Target: a DUF2442 domain-containing protein from the Pseudomonas fluorescens group.

Target sequence (possibly a single domain): MDEYVSESTLIPEMPDLFERLELNVDYEITFKDKEALVGQLSLDVNEGRWEASIYSVKLGRRRTFQPDEVLSVTRLGVGLIWSSGEFL

Starting minibinder sequence: SSEEARLRVAQRIAARLGEIVGRKLEEGGVSSITLKEYFKMLVVVSEYSKSKDPELKNLASKIEKAGTQDEKVRYVFEFLRAVARLQ

In silico complex, binder last:
């Protein structure tokens, strides 16, 4: 029997945080270690692993992170949209 | 055989996601694409990273050389469309 492969085999379960955050939108992300960065999100996949990052032009700083490091997300011009692991 | 099965699944994803993302790009541009949608697109690109298809190799080069995130996302989308068209 050929090895069974499904879409869930290729695309692992991910936290819902990625469901509604968008590219080319400015966010403020506050992390559980209290760092806060304002910028746009990037996503890359390398050797079957994904990495999400936020880049702050103001600080010249890029932070790669996992969703479970995120304390809150604010969409600039809108307000707080994610807190304590949930969309508002 | 396992690689062949993964490629067939990735092609189905490319076809379905390519239609959804194509409408979003026309209606709302790159900013309308969620991180989760983009992640799925990148998984397809990764699964086809060893392809010898000339169109896919050309698009992979364009993805790598893209100067903006907007360009990168649009080449990734074109990659999906090319995958969906494979025989």
């Amino acid at each position: 029997m050929d090895e069974y492969v499904s879409e869930s085999t290729l695309i692992p379960e991910m936290p819902d945080l990625f469901e509604r955050l968008e590219l080319n939108v400015d966010y403020e992300i506050t992390f559980k270690d209290k760092e806060a960065l304002v910028g746009q999100l990037s996503l890359d996949v390398n050797e079957g692993r994904w990495e999400a990052s936020i880049y702050s032009v103001k600080l010249g700083r890029r932070r790669t992170f996992q969703p479970d490091e995120v304390l809150s997300v604010t969409r600039l011009g809108v307000g707080l949209i994610w807190s304590s692991g949930e969309f508002l | 055989s396992s690689e062949e099965a993964r490629l067939r699944v990735a092609q189905r994803i490319a076809a379905r996601l390519g239609e959804i993302v194509g409408r979003k790009l026309e209606e709302g541009g790159v900013s309308s694409i969620t991180l989760k949608e983009y992640f799925k697109m990148l998984v397809v690109v990764s699964e086809y990273s060893k392809s010898k298809d000339p169109e896919l190799k050309n698009l992979a080069s364009k993805i790598e050389k893209a100067g903006t995130q907007d360009e990168k996302v649009r080449y990734v989308f074109e990659f999906l469309r090319a995958v969906a068209r494979l025989q």

All structures and outcomes here are computed rather than measured, with each mutation's effect inferred from a predicted interface.

## Trial 1

Problem: What happens when the starting binder takes Arg6→Ser in helix 1 and Thr34→Leu in the loop before helix 2?

Solution: The pair is predicted to be strongly deleterious. Binder Arg6 originally lies against target Val5 and Leu10, while Thr34 only grazes the target. Serine may be too short to cover that hydrophobic patch, but the variant cannot be placed reliably, and either mutation could be responsible.

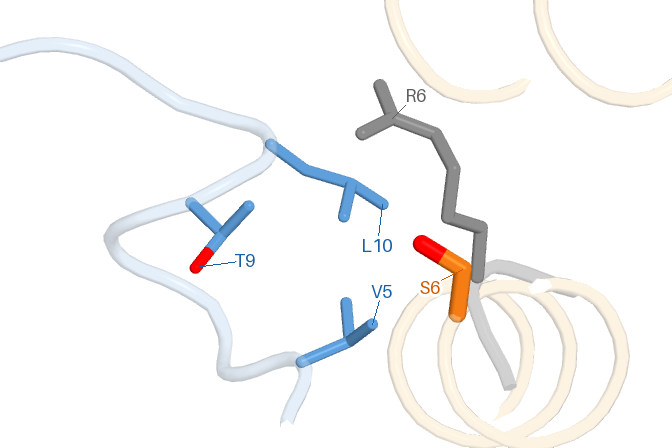
Arg6→Ser overlaid on the earlier pose, with the old side chain gray, the new one orange, and target Val5, Thr9 and Leu10 blue. Dashes in these pictures mark polar contacts in a single prediction; the discussion ignores those that don't recur across predictions.

## Trial 2

Problem: How does the starting design respond to Arg12→Gln in helix 1 and Ser46→His in helix 2?

Solution: The change is predicted to be neutral. Both original residues merely brush the target, and neither replacement makes a lasting contact, so little seems to be at stake. Neutral mutations are not carried forward.

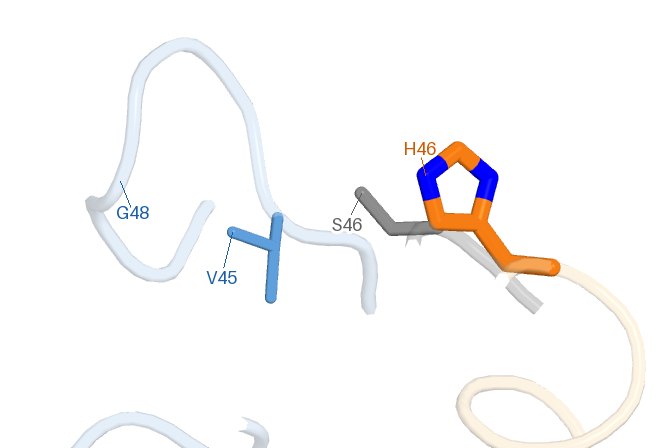
Ser46→His beside target Val45 and Gly48.

## Trial 3

Problem: What follows from Val43→Leu in helix 2 with Lys72→His in helix 4?

Solution: Predicted binding is weaker. Binder Val43 rests on target Leu10 and Ile11; leucine keeps Ile11 but trades Leu10 for Val45 and Trp50. Histidine loses the lysine's salt bridge to target Asp44. Other helix 2 residues also lose contacts, suggesting that the larger leucine disturbs how the helix sits.

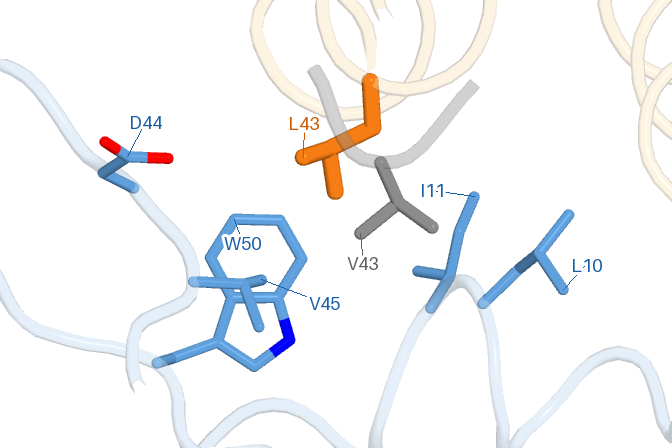
Val43→Leu among target Leu10, Ile11, Val45 and Trp50.

## Trial 4

Problem: Helix 2 receives Leu35→Phe and Leu42→Arg. What is the effect?

Solution: Together they are predicted to be tolerated. Phe35 retains the leucine's packing against target Phe18 and Leu41 and its backbone hydrogen bond to Leu21, and also reaches Leu23, Ser42 and Leu43. Arg42 keeps target Val45 but gives up Leu43. The gains and losses may cancel.

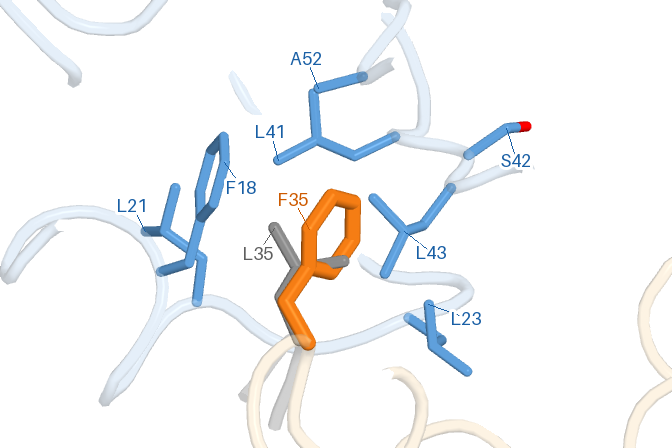
Leu35→Phe with target Phe18, Leu21, Leu23, Leu41 and Leu43.

## Trial 5

Problem: What do Arg6→Ile in helix 1, Thr34→Ala in the following loop and Phe39→Leu in helix 2 do together?

Solution: Predicted binding is much weaker. Binder Phe39 normally nestles among target Ile11, Pro12, Met14, Leu43, Val45 and Trp50, a hydrophobic site that leucine might fill less well. However, no dependable pose emerges, and positions 6 and 34 also change in trial 1, so Leu39 need not be the cause.

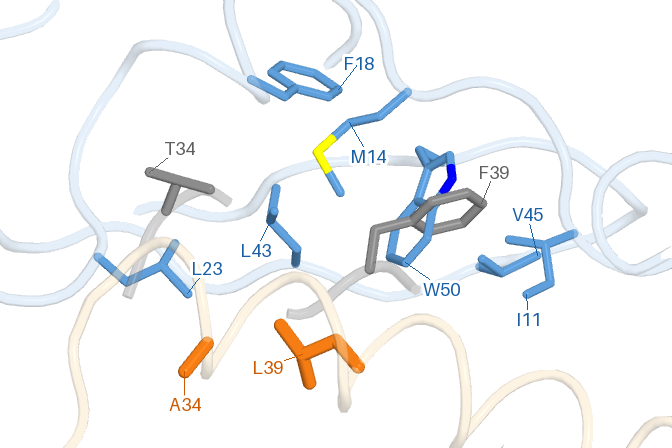
Phe39→Leu and Thr34→Ala, with target Ile11, Met14, Leu43, Val45 and Trp50.

## Trial 6

Problem: How does the binder fare with Ala10→Tyr in helix 1 and Lys72→Arg in helix 4?

Solution: The predicted effect is neutral. The tyrosine leans on target Leu10 and hydrogen-bonds to its backbone, while arginine preserves the salt bridge to target Asp44. Backbone hydrogen bonds to target Leu21 and Leu23 disappear, perhaps offsetting the gain.

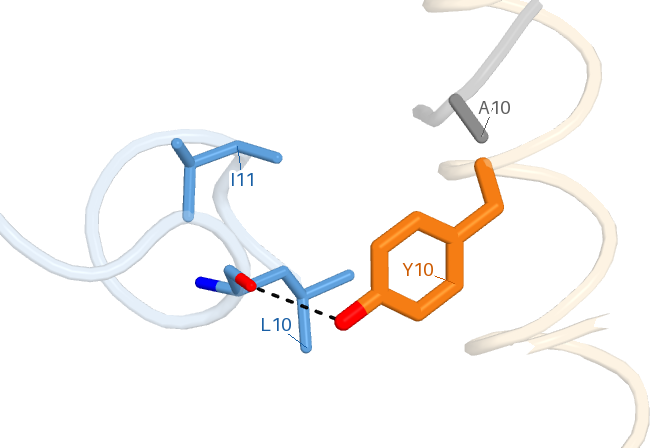
Ala10→Tyr next to target Leu10 and Ile11.

## Trial 7

Problem: What comes of Ser1→Phe at the binder's N-terminus and Tyr38→Ile in helix 2?

Solution: This pair is predicted to be damaging, and the binder's placement becomes uncertain. Ser1 hardly meets the target, whereas Tyr38 covers target Leu23 and Leu43. Swapping that broad ring for a shorter, branched side chain is the likelier cause, though it is not tested alone.

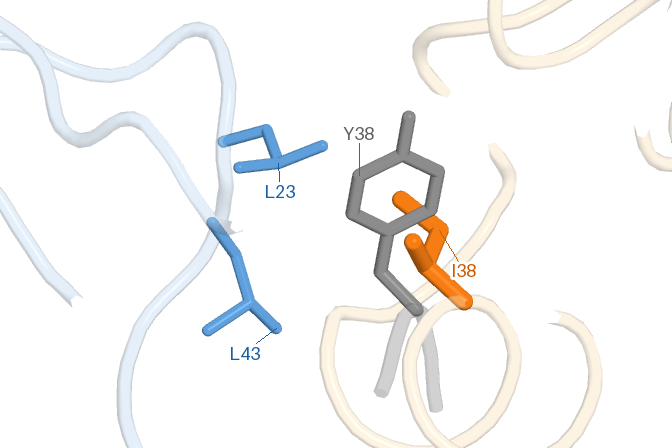
Tyr38→Ile beside target Leu23 and Leu43.

## Trial 8

Problem: Helix 2 takes Phe39→Arg and Glu47→Ile, and helix 4 takes Asp70→Glu. What results?

Solution: The combination is predicted to be tolerated. Arg39 still lies against target Met14 and Trp50 and adds a salt bridge to Glu19, which may compensate for the ring's lost hydrophobic contacts. Ile47 touches target Leu10 as the glutamate does, and binder position 70 stays peripheral.

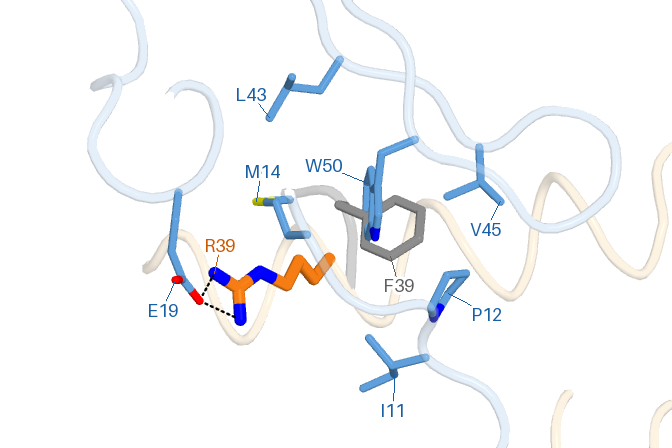
Phe39→Arg with target Met14, Glu19, Leu43 and Trp50.

## Trial 9

Problem: What is the effect of Arg16→Phe in helix 1 with Ile33→Asn in the following loop?

Solution: Predicted binding is far weaker, with no trustworthy pose. In the starting design, Arg16 forms a salt bridge with target Glu7, and Ile33 meets target Leu23 through packing and a backbone hydrogen bond. Removing the charge from one and the hydrophobic surface from the other could each be costly.

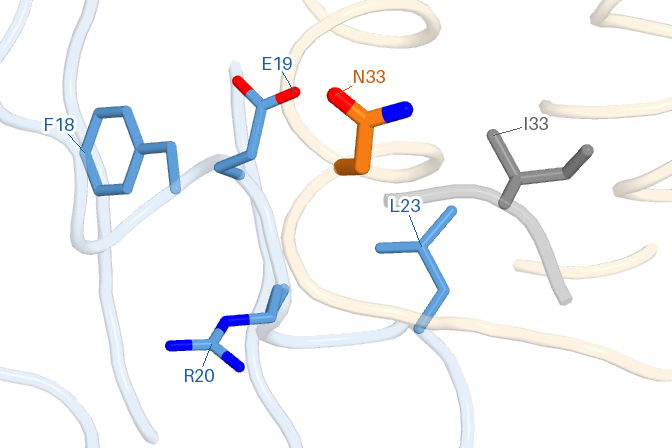
Ile33→Asn overlaid on the earlier pose, near target Phe18, Glu19, Arg20 and Leu23.

## Trial 10

Problem: How do the adjacent helix 2 mutations Tyr38→Ala, Phe39→Lys and Lys40→Arg fare?

Solution: They are predicted to be deleterious. The original trio covers hydrophobic target residues including Ile11, Leu23, Leu43 and Trp50. Losing both aromatic rings plausibly strips away too much packing, but the variant's position is too uncertain to show its contacts.

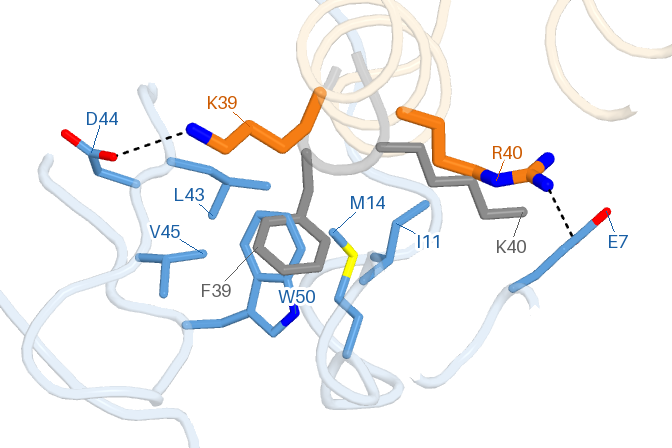
Phe39→Lys and Lys40→Arg with target Glu7, Ile11, Met14, Leu43 and Trp50.

## Trial 11

Problem: What happens with Ser31→Phe in the loop before helix 2 and Lys72→Asn in helix 4?

Solution: Predicted binding is about the same. Phe31 settles against target Asn24, which the serine only skims, and Asn72 loses the salt bridge to target Asp44. That bridge also vanishes in neutral trials 2 and 4, so it appears dispensable in the starting design.

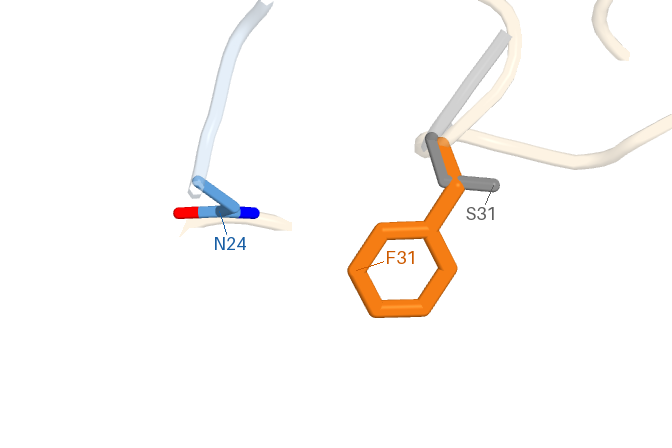
Ser31→Phe beside target Asn24, with the old binder overlaid on the new pose.

## Trial 12

Problem: What do Ala5→Glu in helix 1 and Leu35→Lys at the start of helix 2 do?

Solution: The pair is predicted to be beneficial, and the variant becomes the best design so far. Binder position 5 lets go of target Val5. Lys35 gives up the leucine's hydrophobic packing and hydrogen-bonds to the backbone of target Glu19 and Leu21, a suitable role for an amine near a loop's carbonyls.

The binder also shifts: its Leu42 and Val43 reach target Trp50, and its Ser46 bonds to the backbone of target Val45. This reseating may explain the gain, though neither mutation is isolated.

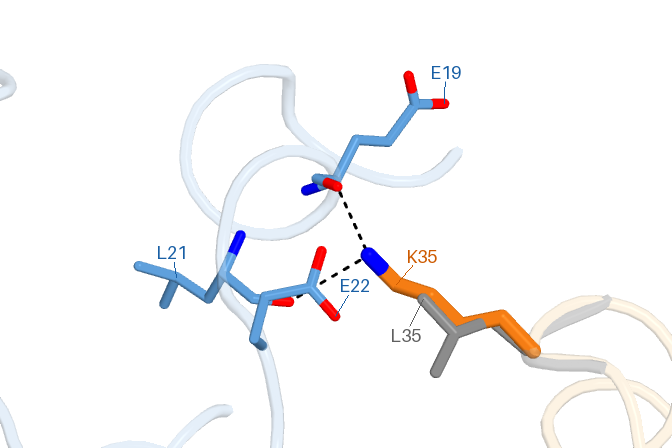
Leu35→Lys near target Glu19, Leu21 and Glu22, with the old binder overlaid on the new pose.

## Trial 13

Problem: With Glu5 and Lys35 in place, what follows from Lys40→Arg in helix 2 and Gln69→Tyr in helix 4?

Solution: Predicted binding is weaker, so the pair is dropped. Arg40 touches target Ile11 just as lysine does, and Tyr69 keeps the glutamine's contact with target Leu23 while adding Asn24. These contacts do not explain the decline.

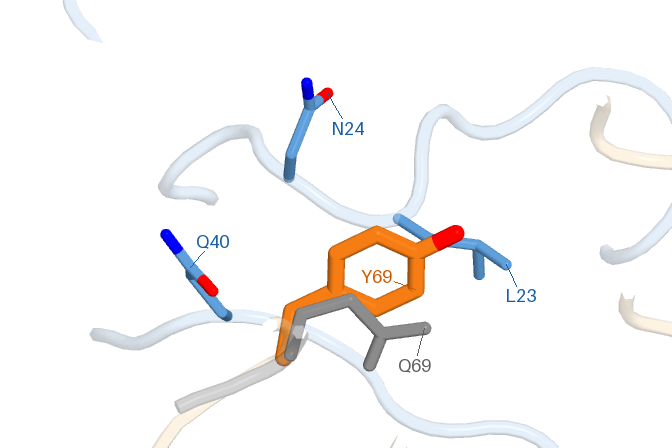
Gln69→Tyr with target Leu23, Asn24 and Gln40.

## Trial 14

Problem: What if Gln69→Tyr is paired with Leu42→Val in helix 2?

Solution: This combination is predicted to be strongly advantageous, and both mutations join the best design so far. Val42 maintains the leucine's contact with target Trp50. Tyr69 again lies on target Leu23 and Asn24, now with a backbone hydrogen bond to Gln40.

Hydrogen bonds also appear from binder Tyr38 to the target's Leu43 backbone, from the binder's Ala66 backbone to target Arg62, and from binder Lys72 to target Ser42. The smaller valine may let the surfaces fit more closely, but the contrast with trial 13 could also reflect keeping Lys40.

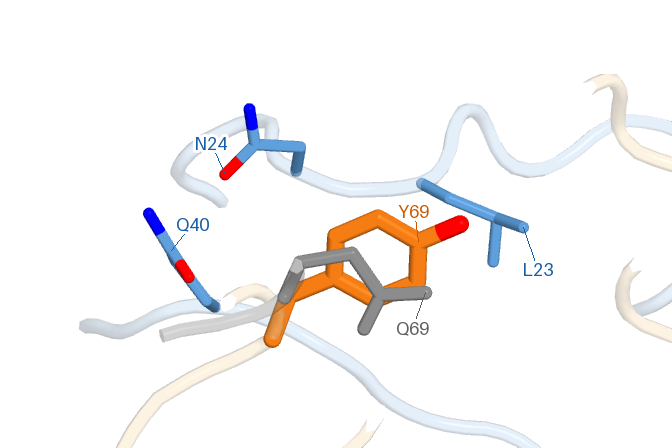
Gln69→Tyr beside target Leu23, Asn24 and Gln40.

## Trial 15

Problem: How does this design respond to Val9→Leu in helix 1, Ser49→Arg in the loop after helix 2 and Lys72→Tyr in helix 4?

Solution: Predicted binding is stronger, and all three are carried forward. Where Ser49 has no lasting contact, Arg49 forms a salt bridge with target Asp44 and a hydrogen bond to the Val45 backbone. Tyr72 exchanges the lysine's salt bridge for a hydrogen bond to target Asp44 and lies against Ser42, Asp44 and Tyr55. Leu9 keeps target Glu7 and Leu10 but loses Val5 and Ser6.

Arginine seems to take over the charge pairing while tyrosine adds packing, although their contributions cannot be separated.

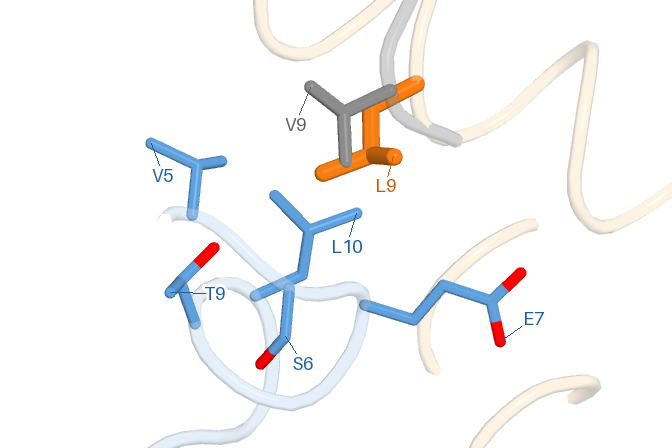
Val9→Leu with target Val5, Ser6, Glu7 and Leu10.

## Trial 16

Problem: What comes of Val43→Pro in helix 2 and Tyr72→Leu in helix 4?

Solution: The pair is predicted to be severely damaging and leaves no reliable pose. Proline lacks a backbone amide hydrogen and may distort the helix where Val43 meets target Leu10 and Ile11. Leucine, for its part, cannot supply the tyrosine's hydrogen bond to target Asp44.

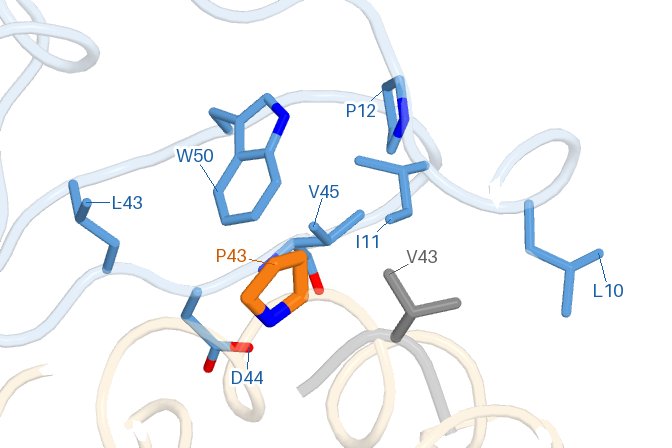
Val43→Pro overlaid on the earlier pose, among target Leu10, Ile11, Val45 and Trp50.

## Trial 17

Problem: How do Val43→Ile in helix 2 and Thr68→Tyr in the loop before helix 4 fare?

Solution: Predicted binding is much weaker than for the best design so far. Ile43 keeps target Leu10 and Ile11 and adds Val45, while Tyr68 presses on target Val57, which threonine only grazes. Yet the backbones of binder Ile63 and Ala66 lose their hydrogen bonds to target Arg62. Extra bulk at either site may gain local contact at the expense of overall fit.

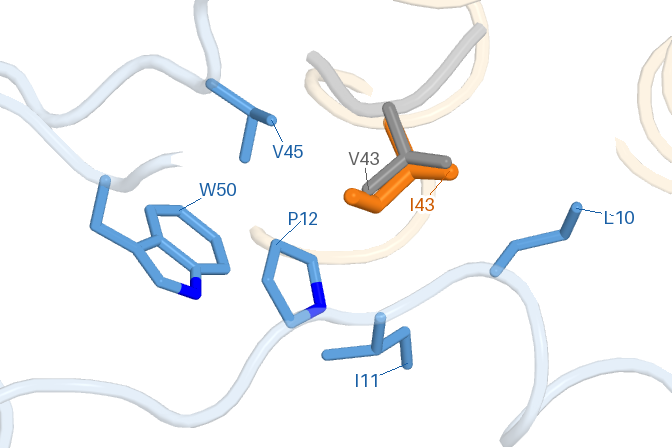
Val43→Ile among target Leu10, Ile11, Val45 and Trp50.

## Trial 18

Problem: What is the effect of Arg49→Lys and Gly67→Ala, in the loops flanking helix 3?

Solution: They are predicted to be strongly deleterious. Lys49 retains the hydrogen bond to the target's Val45 backbone but, despite its charge, loses the salt bridge to Asp44. Ala67 meets target Tyr55, which glycine scarcely reaches, and binder Ile63 loses its bond to target Arg62. Either lysine's shorter reach or an added methyl in a tight loop could be responsible.

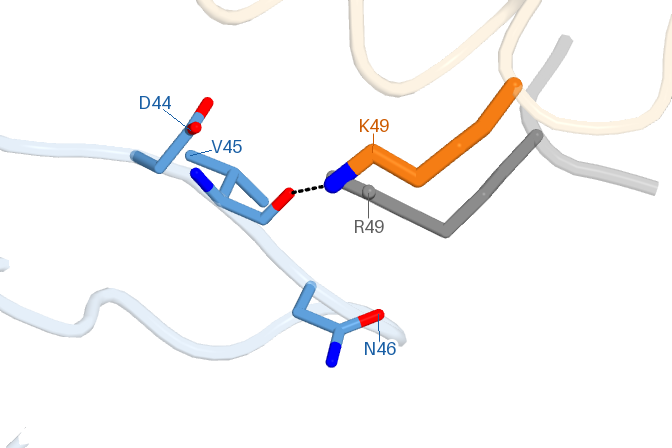
Arg49→Lys beside target Asp44, Val45 and Asn46.

## Trial 19

Problem: What happens with Glu47→Asp in helix 2 and Tyr72→Phe in helix 4?

Solution: Predicted binding is far weaker, and the binder cannot be positioned with confidence. Phenylalanine lacks the hydroxyl that probably links Tyr72 to target Asp44. Glu47 only brushes target Leu10, but aspartate is less favorable in a helix, so it may contribute too.

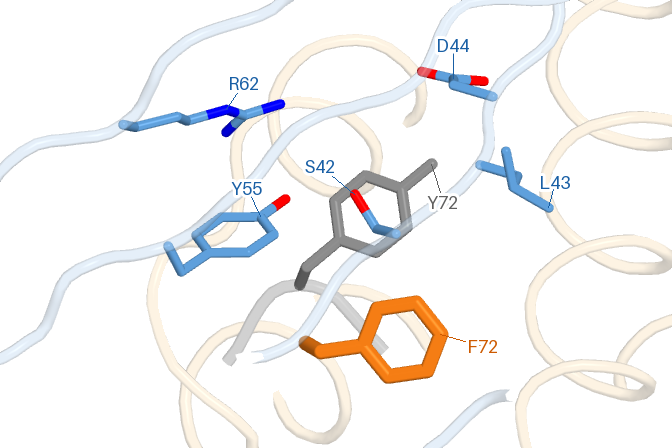
Tyr72→Phe overlaid on the earlier pose, with target Ser42, Asp44, Tyr55 and Arg62.

## The resulting design

The best design overall comes from trial 15 and carries Ala5→Glu, Val9→Leu, Leu35→Lys, Leu42→Val, Ser49→Arg, Gln69→Tyr and Lys72→Tyr. Its interface is modelled confidently, and its predicted binding is much stronger than the starting design's.

Final sequence: SSEEERLRLAQRIAARLGEIVGRKLEEGGVSSITKKEYFKMVVVVSEYRKSKDPELKNLASKIEKAGTYDEYVRYVFEFLRAVARLQ

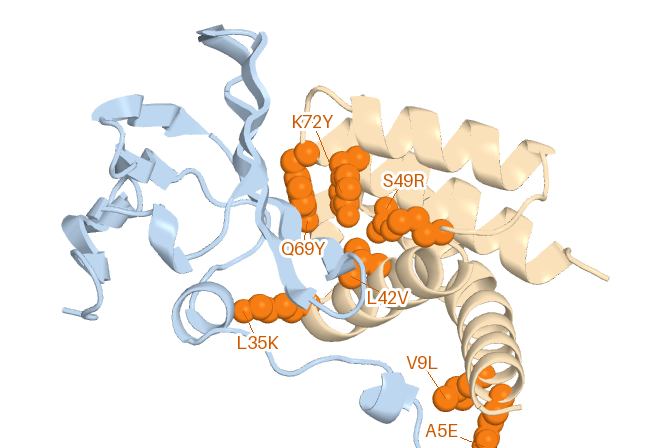
The final complex, with the target pale blue, the binder pale orange, and side chains that differ from the start as orange spheres.

## What this target wants

The predictions favor a hydrophobic face on binder helix 2: Tyr38 against target Leu23 and Leu43, Phe39 against target Met14, Leu43 and Trp50, and compact valines at 42 and 43 against target Trp50, Leu10 and Ile11. Alongside, binder Arg6, Leu9 and Ile13 cover target Glu7 and Leu10, while the positive charges of binder Arg16 and Lys40 pair with that glutamate.

Around this core, they favor lysine at binder position 35 to bond with the target's backbone at Glu19 and Leu21, serine at 46 for the backbone of target Val45, and arginine at 49 for target Asp44. Tyrosine suits position 69, across target Leu23, Asn24 and Gln40 through Ser42, and position 72, where it combines packing on target Tyr55 with a hydrogen bond to Asp44. The binder's backbone at 63, 64 and 66 is best kept within reach of target Arg62.

Because every trial combines mutations, the cautions are inferences. The predictions disfavor variants that put a larger residue or proline at binder position 43, remove the ring at 38, change Arg6 and Thr34 together, or change Arg16 and Ile33 together. Once Arg49 and Tyr72 are in place, variants with even their close relatives, lysine and phenylalanine, are predicted to bind far more weakly.